# Fitting an antibody to the MmcQ protein

The target is the bacterial protein MmcQ: MNREQFIQYISDEYGVDEEYLFAKHPLFCVFRHSNNRKWFAVVMDVPKNKLGLEGADALDVVNLKCDPILIGSLRKEPGVFPAYHMSKANWVSVALDGSVPDEQIKLLLDMSYDATAPKIKRKAKQS

The starting binder is an antibody Fv: VH: QVQLVQSGAEVKKPGASVKVSCKAFGYIDEKGSWHWVRQAPGQGLEWVGWIMNVWPIANYAQKFQGRVTMTRDTSISTAYMELSRLRSDDTAVYYCARDKPRERSLPIWGQGTMVTVSS VL: DIQMTQSPSSVSASVGDRVTIACRASESIDYYLNWYQQRPGKAPQLLIYAADNLQSGVPSRFSGSGSGTDFTLTINSLQPEDFATYYCQQATWFTSTFGGGTKLEIK

The predicted pose of the binder on its target:
């Protein structure tokens, strides 16, 4: 899944639209909960050499909050990096270039969304 | 309709190892993890651990650290639990189950595998 | 580790009775509490997920309530097939803990 597919997936699945909060980084966008305003995903264009890859070309990544129990193992997987710009103890960067299977990205996104959600009871199918 | 089918009953001596398999049939949410839960005769349910399906990453209950290994083969929709250095108090029915990650629930269970450890 | 305390450990009841089973967590688990029924010689079956959501195919006489640390399973108008053992379960993404179980016996 790429950046555009990821943004559309969050909009469809969580009803959350991207926010561009960084004037000096016009392609950085944030996704946050409406009630507690916590960030659960941050999409960035990152130079490859900042991720330990060859070249200075930008790679789209998403930062997702990740439990410490998984971080060490996940950072060894293809397309998963130590978090760029955010706490490496609580976040990972995941490539949005199609190299990471969609179901891996979707699972990490579900975990990040849940980890940042308010502790007040919520029901997904409320109306 | 999803079904989990486990390998057959096993009788082992103390100190041996056992490997139980669990094969999924039908549609499966690939994001769901494989859980292993055991039940000694006349006792309650005890969570042993889980392994993720989308990555080969596992987590075990403290009690089983160092004695249990969980693996899976996504190409045949099968998970495995291996328990080593068996003791008589490892005698139990061992269940596999698949979770629904967002619900954090176990809606799908295998039939169970009886493992008997006796001298 | 989160401990789950189930009460009572057993209860005797008659067909048609209303029964309530309690489950308490040692710390807040929000609403991530599930209930299972287990008949003798069978695998557990999911009844209730996320505290109060009825699993598909489960009779409407079963209901769940609670959040935080205190949870309740209620069975209205007991049927003969409801005499079984009931377990609560808390789950994180990475760990799980079951309660000690409540055996529901015919009076």
């Amino acid at each position: 899944m790429n950046r555009e597919q990821f943004i559309q997936y969050i909009s469809d699945e969580y009803g959350v639209d991207e926010e561009y909060l960084f004037a000096k980084h016009p392609l950085f966008c944030v996704f946050r909960h409406s009630n507690n305003r916590k960030w659960f995903a941050v999409v960035m264009d990152v130079p490859k050499n900042k991720l330990g890859l060859e070249g200075a070309d930008a790679l789209d990544v998403v930062n997702l909050k990740c439990d410490p129990i998984l971080i060490g193992s996940l950072r060894k997987e293809p397309g998963v990096f130590p978090a760029y710009h955010m706490s490496k103890a609580n976040w990972v960067s995941v490539a949005l270039d199609g190299s990471v299977p969609d179901e891996q990205i979707k699972l990490l996104l579900d975990m990040s969304y849940d980890a940042t959600a308010p502790k007040i009871k919520r029901k997904a199918k409320q109306s | 309709q999803v079904q989990l089918v486990q390998s057959g009953a096993e009788v082992k001596k103390p100190g041996a190892s056992v490997k139980v398999s669990c094969k999924a049939f039908g549609y499966i949410d690939e994001k769901g993890s494989w859980h292993w839960v055991r039940q000694a005769p006349g006792q309650g349910l005890e969570w042993v651990g889980w392994i993720m399906n989308v990555w080969p990453i596992a987590n075990y209950a403290q009690k089983f650290q160092g004695r249990v290994t969980m693996t899976r083969d996504t190409s045949i929709s099968t998970a495995y639990m291996e328990l080593s250095r068996l003791r008589s108090d490892d005698t139990a029915v061992y269940y596999c189950a698949r979770d629904k990650p967002r619900e954090r629930s176990l809606p799908i269970w295998g039939q169970g595998t009886m493992v008997t450890v006796s001298s | 580790d989160i401990q789950m305390t189930q009460s009572p450990s057993s209860v005797s009841a008659s067909v048609g009775d209303r029964v309530t089973i309690a489950c308490r967590a040692s710390e807040s688990i929000d609403y991530y509490l599930n209930w299972y029924q287990q008949r003798p010689g069978k695998a557990p079956q999911l009844l209730i997920y996320a505290a109060d959501n009825l699993q598909s195919g489960v009779p409407s006489r079963f209901s769940g309530s609670g959040s935080g640390t205190d949870f309740t399973l209620t069975i209205n108008s007991l049927q003969p097939e409801d005499f079984a053992t009931y377990y609560c379960q808390q789950a994180t993404w990475f760990t799980s803990t079951f309660g000690g179980g409540t055996k529901l016996e015919i009076k």

The site includes helical residues around Ile69 to Leu74 and Glu103 to Asp114, with Tyr9 and Tyr14 nearby. Loops contribute Asp67, Glu77 and a basic stretch beginning at Lys119.

Target residues carry no prefix, while H: and L: mark the antibody's heavy and light chains, each numbered sequentially. All structures and binding changes here are computational predictions, not laboratory observations. Each mutant is made from, and compared with, the best design so far, called the parent sequence.

## The CDR1 and CDR2 loops

Q: H:Lys31 lies against Glu103, Lys106 and Leu107 and forms a salt bridge with Asp110, while L:Tyr31 rests on Lys121. What happens with H:K31F and L:Y31E?

A: Computed binding goes down, and the parent sequence stays. The antibody shifts, with H:Phe31 meeting target Pro101, Glu103 and Gln104, and L:Glu31 finding no steady partner. The Asp110 bridge from H:31 is gone, as is the backbone hydrogen bond from H:Val54 to Gln104. These losses probably matter, though either change could be responsible.

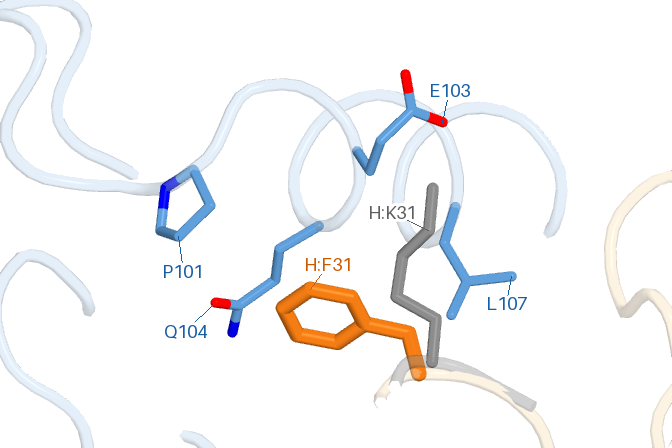
H:K31F near target Pro101, Glu103, Gln104 and Leu107, with the old side chain overlaid in gray, the new one in orange and target residues in blue. Each close-up shows one of several predicted models, with close polar atoms joined by dashes; the text goes by what most predictions agree on, which may be fewer bonds.

Q: H:Asn59 only grazes Ile69, and L:Ala51 hardly reaches Lys121. What do the larger rings of H:N59W and L:A51F do?

A: Predicted binding is about level, so neither is kept. Each ring settles against its neighbor, but L:Phe94 loses Ile69 and L:Asp30 loses Lys119. The mutant seems to trade old contacts for new ones.

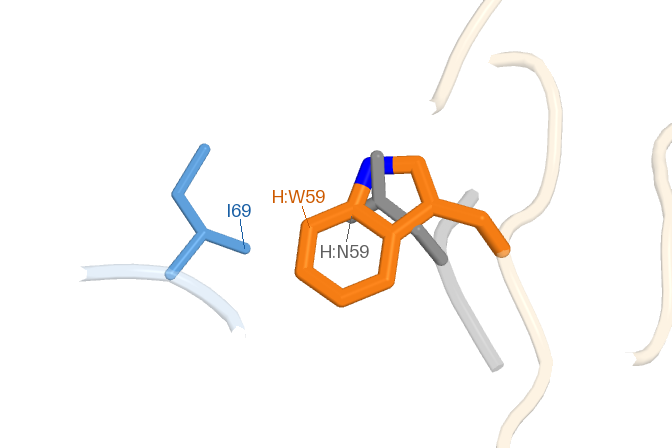
H:N59W beside target Ile69.

## The heavy chain across the helices

Q: H:Trp55 sits among Leu74, Glu77, Gln104 and Leu108, hydrogen bonding to Gln104. H:Arg102 forms salt bridges with Glu13 and Asp110. How does H:W55D with H:R102F fare?

A: The pair is predicted to diminish binding greatly and is dropped. No reliable bound arrangement emerges, so new contacts cannot be read. Putting a charge among leucines and removing salt bridges could both be costly.

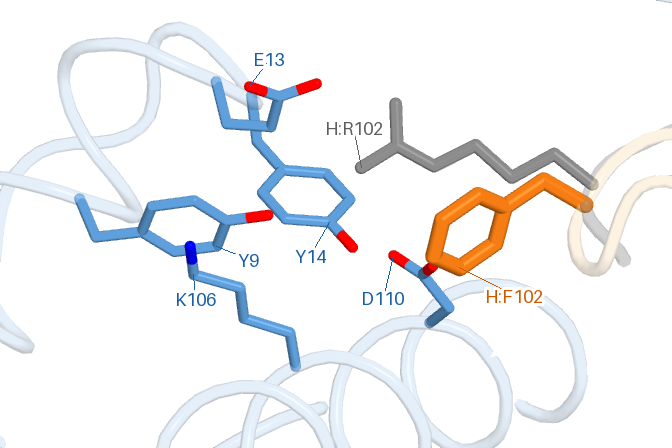
H:R102F, overlaid on the parent pose, near target Tyr9, Glu13, Tyr14, Lys106 and Asp110.

Q: Suppose only H:Trp55 changes, giving up its ring beside Leu74 and Leu108 for a neutral amide. What does H:W55Q do?

A: Computed binding goes down sharply, and tryptophan stays. The antibody cannot be placed with confidence. Glutamine can still form hydrogen bonds, so the missing ingredient is probably the broad hydrophobic ring.

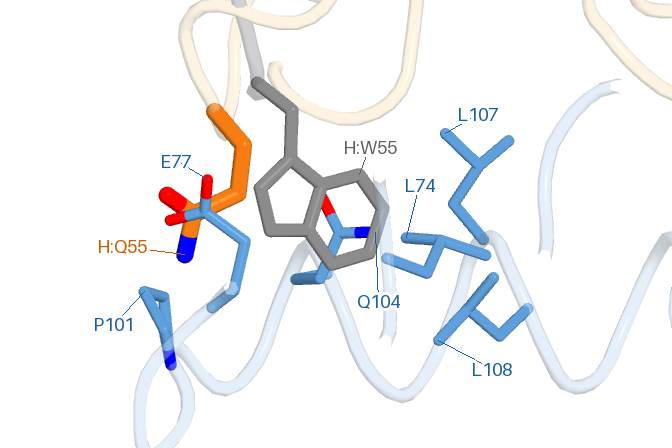
H:W55Q among target Leu74, Glu77, Gln104, Leu107 and Leu108.

Q: H:Trp55 also touches the acidic Glu77, and H:Lys31 pairs with Asp110. What if H:W55R adds a positive charge while H:K31M removes one?

A: This mutant is predicted to diminish binding severely and is set aside, with no dependable pose. Arginine may suit the leucines too poorly for Glu77 to compensate, although losing the lysine could also contribute.

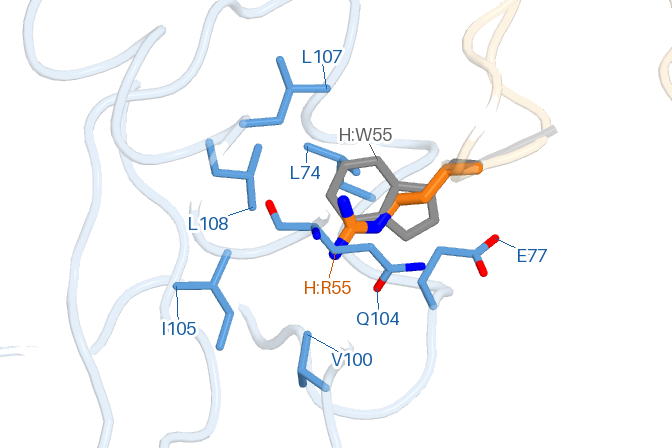
H:W55R, overlaid on the parent pose, among target Leu74, Glu77, Gln104, Leu107 and Leu108.

## The light chain beside Lys119

Q: L:Asp30 leans on Lys119. How does the interface respond to L:D30W?

A: Computed binding hardly moves, and the parent sequence stands. Tryptophan touches the same lysine, while H:Arg102 eases away from Glu13. That such different side chains fare alike suggests a tolerant position.

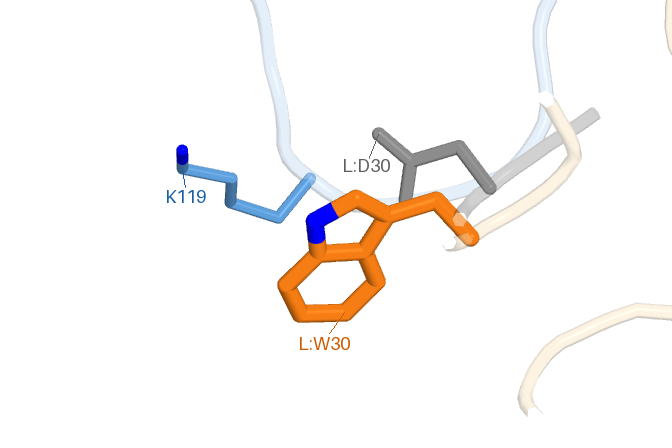
L:D30W beside target Lys119.

## The leucine patch and its acidic border

Q: H:Trp55 offers both a ring to the leucines and a hydrogen bond to Gln104. What follows from H:W55F?

A: The change is predicted to boost binding and enters the parent sequence. H:Phe55 keeps Leu74, Glu77, Gln104 and Leu108 as neighbors without the hydrogen bond. H:Val54 now reaches Leu107 and H:Pro56 reaches Glu77, while H:Arg102 exchanges its Glu13 bridge for contact with Tyr14. The smaller ring may let the loop settle more closely while still covering the hydrophobic surface.

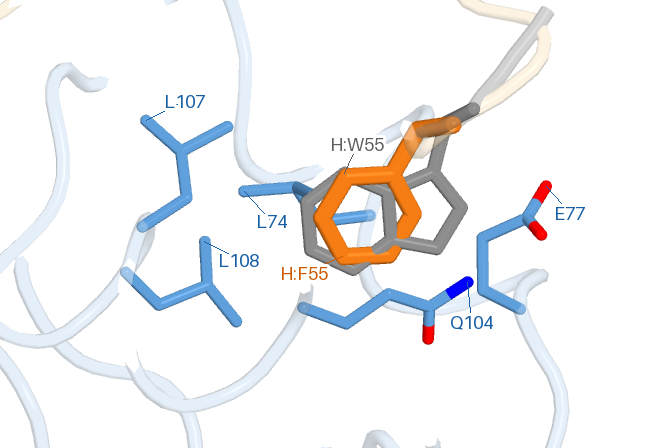
H:W55F among target Leu74, Glu77, Gln104, Leu107 and Leu108.

Q: In this parent sequence, H:Met52 touches Leu70 and Met111, and H:Phe55 covers Leu74 and Leu108. Where do H:M52L and H:F55Q lead?

A: Computed binding goes far down, no credible pose remains, and both changes are discarded. Glutamine at H:55 has a similar effect alone, making it the likely cause. We learn little about leucine at H:52.

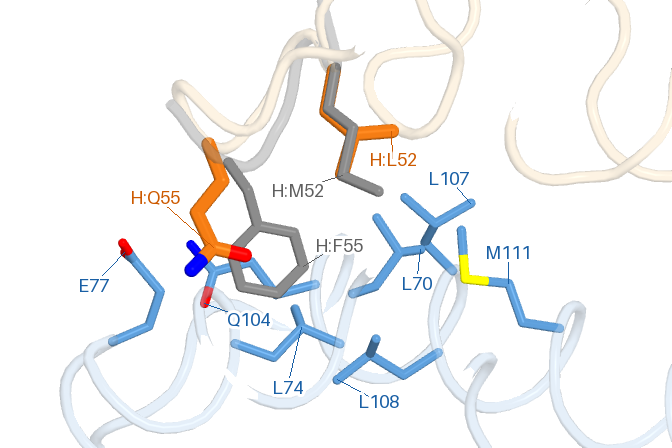
H:F55Q and H:M52L, overlaid on the parent pose, near target Leu70, Leu74, Leu107, Leu108 and Met111.

Q: H:Ser33 has no steady target contact, and H:Pro101 rests against Leu107. What comes of H:S33Y with H:P101H?

A: Computed binding goes up, and both are carried forward. H:Tyr33 reaches Leu107, while H:His101 keeps that leucine and hydrogen bonds to Asp110. Salt bridges rearrange too: H:Lys31 switches from Asp110 to Glu103, and H:Arg102 takes over Asp114 from H:Arg104. Fuller cover of Leu107 and the new hydrogen bond plausibly help, but neither change can be credited alone.

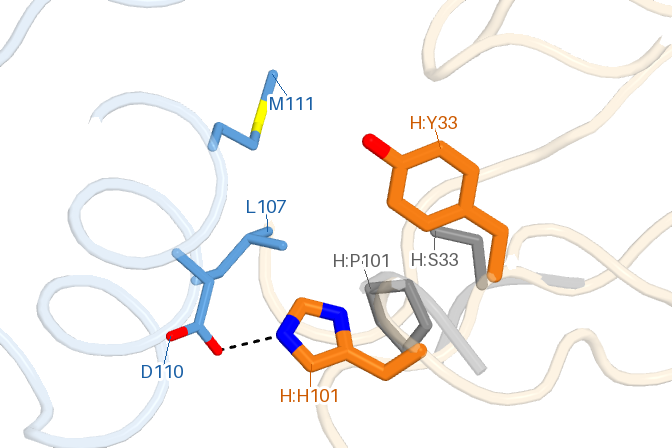
H:P101H and H:S33Y near target Leu107, Asp110 and Met111.

Q: H:Ile57 contacts Ser73 and Leu74, while L:Trp93 spans Leu107, Asp110, Met111 and Asp114. What do you expect from H:I57R with L:W93L?

A: Together they are predicted to diminish binding steeply, so the parent sequence is retained. There is no trustworthy pose to inspect. A charge beside Leu74, a smaller side chain across the helix, or both might explain the loss.

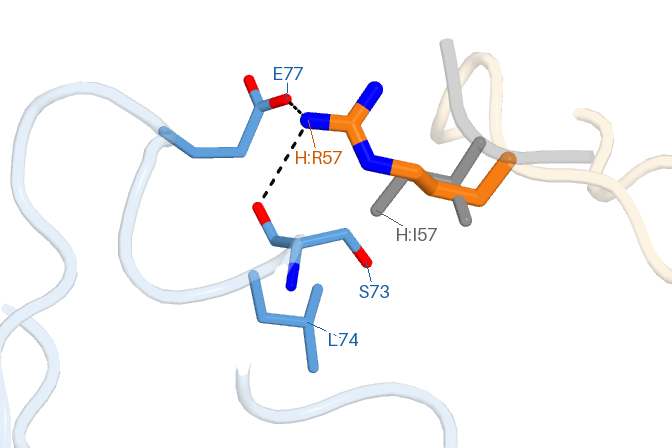
H:I57R near target Ser73, Leu74 and Glu77.

Q: H:Val54 nestles against Glu103, Gln104 and Leu107, and its backbone hydrogen bonds to Gln104. What is the effect of H:V54N?

A: Computed binding goes down by a wide margin, and valine stays. The complex no longer has a well-defined arrangement. Asparagine is similar in size and has the same backbone groups, so valine's nonpolar, branched side chain probably matters, either for covering Leu107 or for shaping the loop.

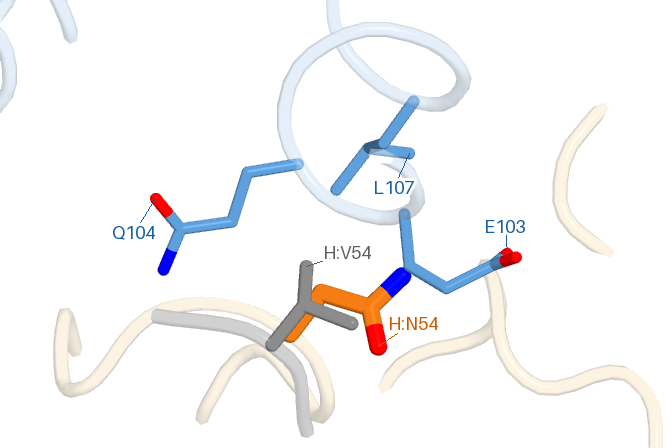
H:V54N beside target Glu103, Gln104 and Leu107.

Q: H:Lys31 now bridges to Glu103 and lies along Lys106 and Leu107, while L:Phe94 touches Asp67 and Leu70. How do H:K31R and L:F94I compare?

A: The mutant is predicted to boost binding and becomes the parent sequence. H:Arg31 forms salt bridges with both Glu103 and Asp110 and hydrogen bonds to Tyr9. L:Ile94 keeps the phenylalanine's partners. Elsewhere, H:His101 loses Leu107 and H:Arg102 approaches the like-charged Arg122. Arginine's broad charged group is a plausible source of the gain, though neither change is tested alone.

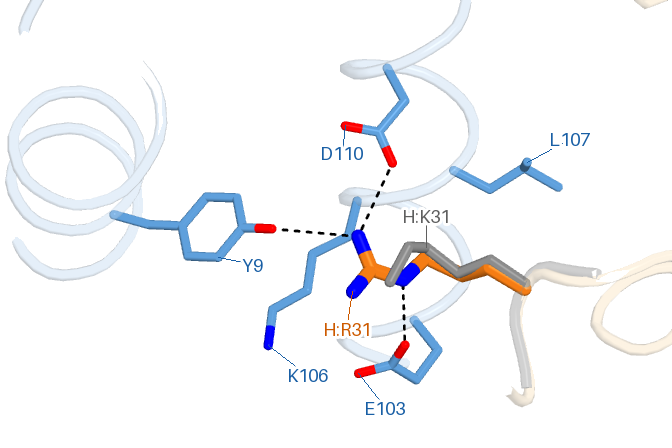
H:K31R among target Tyr9, Glu103, Lys106, Leu107 and Asp110.

## The target's C-terminal stretch

Q: L:Tyr31 lies against Ile120 and Lys121 and hydrogen bonds to the Ile120 backbone. The framework residue L:Tyr49 touches Ala124. What happens with L:Y31I and L:Y49L?

A: Predicted binding is essentially unchanged, and the tyrosines remain. L:Ile31 holds only Ile120, and L:Leu49 has no steady partner. Contacts disappear at little apparent cost, perhaps because this end of the target is flexible.

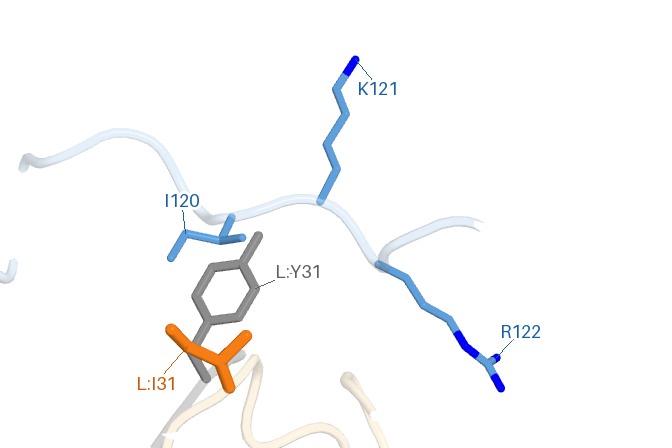
L:Y31I near target Ile120, Lys121 and Arg122.

Q: H:Glu103 just brushes Ala124. What does reversing its charge with H:E103R do?

A: Computed binding stays about where it is, and the change is not adopted. H:Arg103 makes no lasting target contact. L:Tyr31 gains Arg122 and H:Arg102 moves away from that like charge, but these shifts seem to count for little.

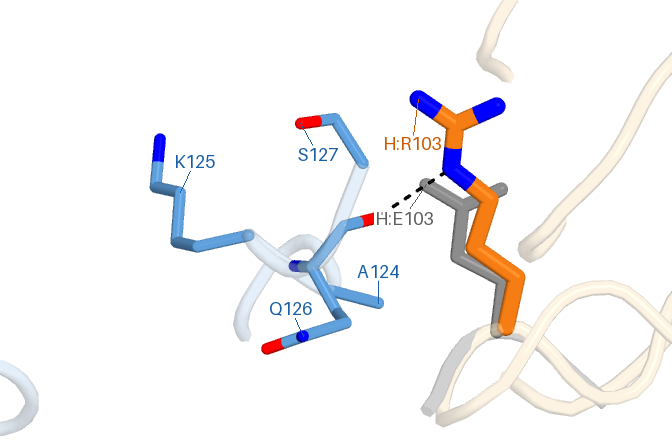
H:E103R near target Ala124, Lys125, Gln126 and Ser127.

## The whole interface

The best design of the series carries H:K31R, H:S33Y, H:W55F, H:P101H and L:F94I, which together are predicted to boost binding greatly over the start, with a confidently modelled interface.

Its sequence is: VH: QVQLVQSGAEVKKPGASVKVSCKAFGYIDERGYWHWVRQAPGQGLEWVGWIMNVFPIANYAQKFQGRVTMTRDTSISTAYMELSRLRSDDTAVYYCARDKHRERSLPIWGQGTMVTVSS VL: DIQMTQSPSSVSASVGDRVTIACRASESIDYYLNWYQQRPGKAPQLLIYAADNLQSGVPSRFSGSGSGTDFTLTINSLQPEDFATYYCQQATWITSTFGGGTKLEIK

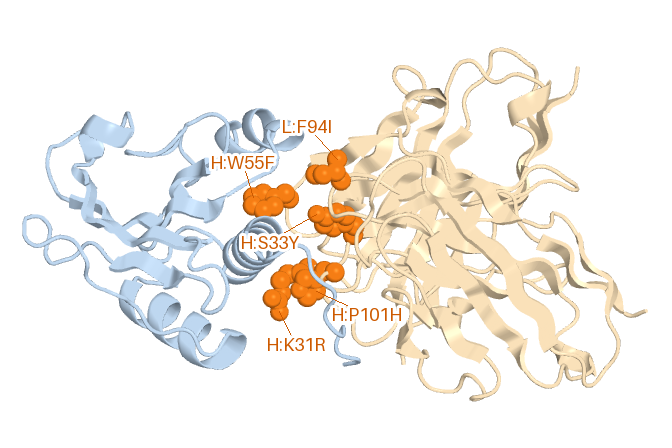
The final complex, with the target in pale blue, the antibody in pale orange and side chains that differ from the start as orange spheres.

The predictions favor hydrophobic cover over the target's Leu74, Leu107 and Leu108. The clearest evidence comes from single changes: H:55 prefers an aromatic ring, phenylalanine over tryptophan, and H:54 prefers nonpolar valine to asparagine. H:Ile57 and L:Trp93 extend this cover and look worth keeping, although they are only tested together. H:Met52 and L:Ile94 supply nonpolar partners for Leu70.

Along the acidic border of Glu103, Asp110 and Asp114, the predictions favor positive charges and hydrogen bonds: arginine at H:31 and H:102, and histidine at H:101 accompanied by H:Tyr33 over Leu107. These preferences rest on paired changes and are less certain individually. Extra bulk near Ile69 and the changes tried along the C-terminal stretch make little computed difference.

Above all, the predictions argue against polar or charged side chains facing the leucine patch, and they suggest caution in removing the positive residues that meet its acidic border.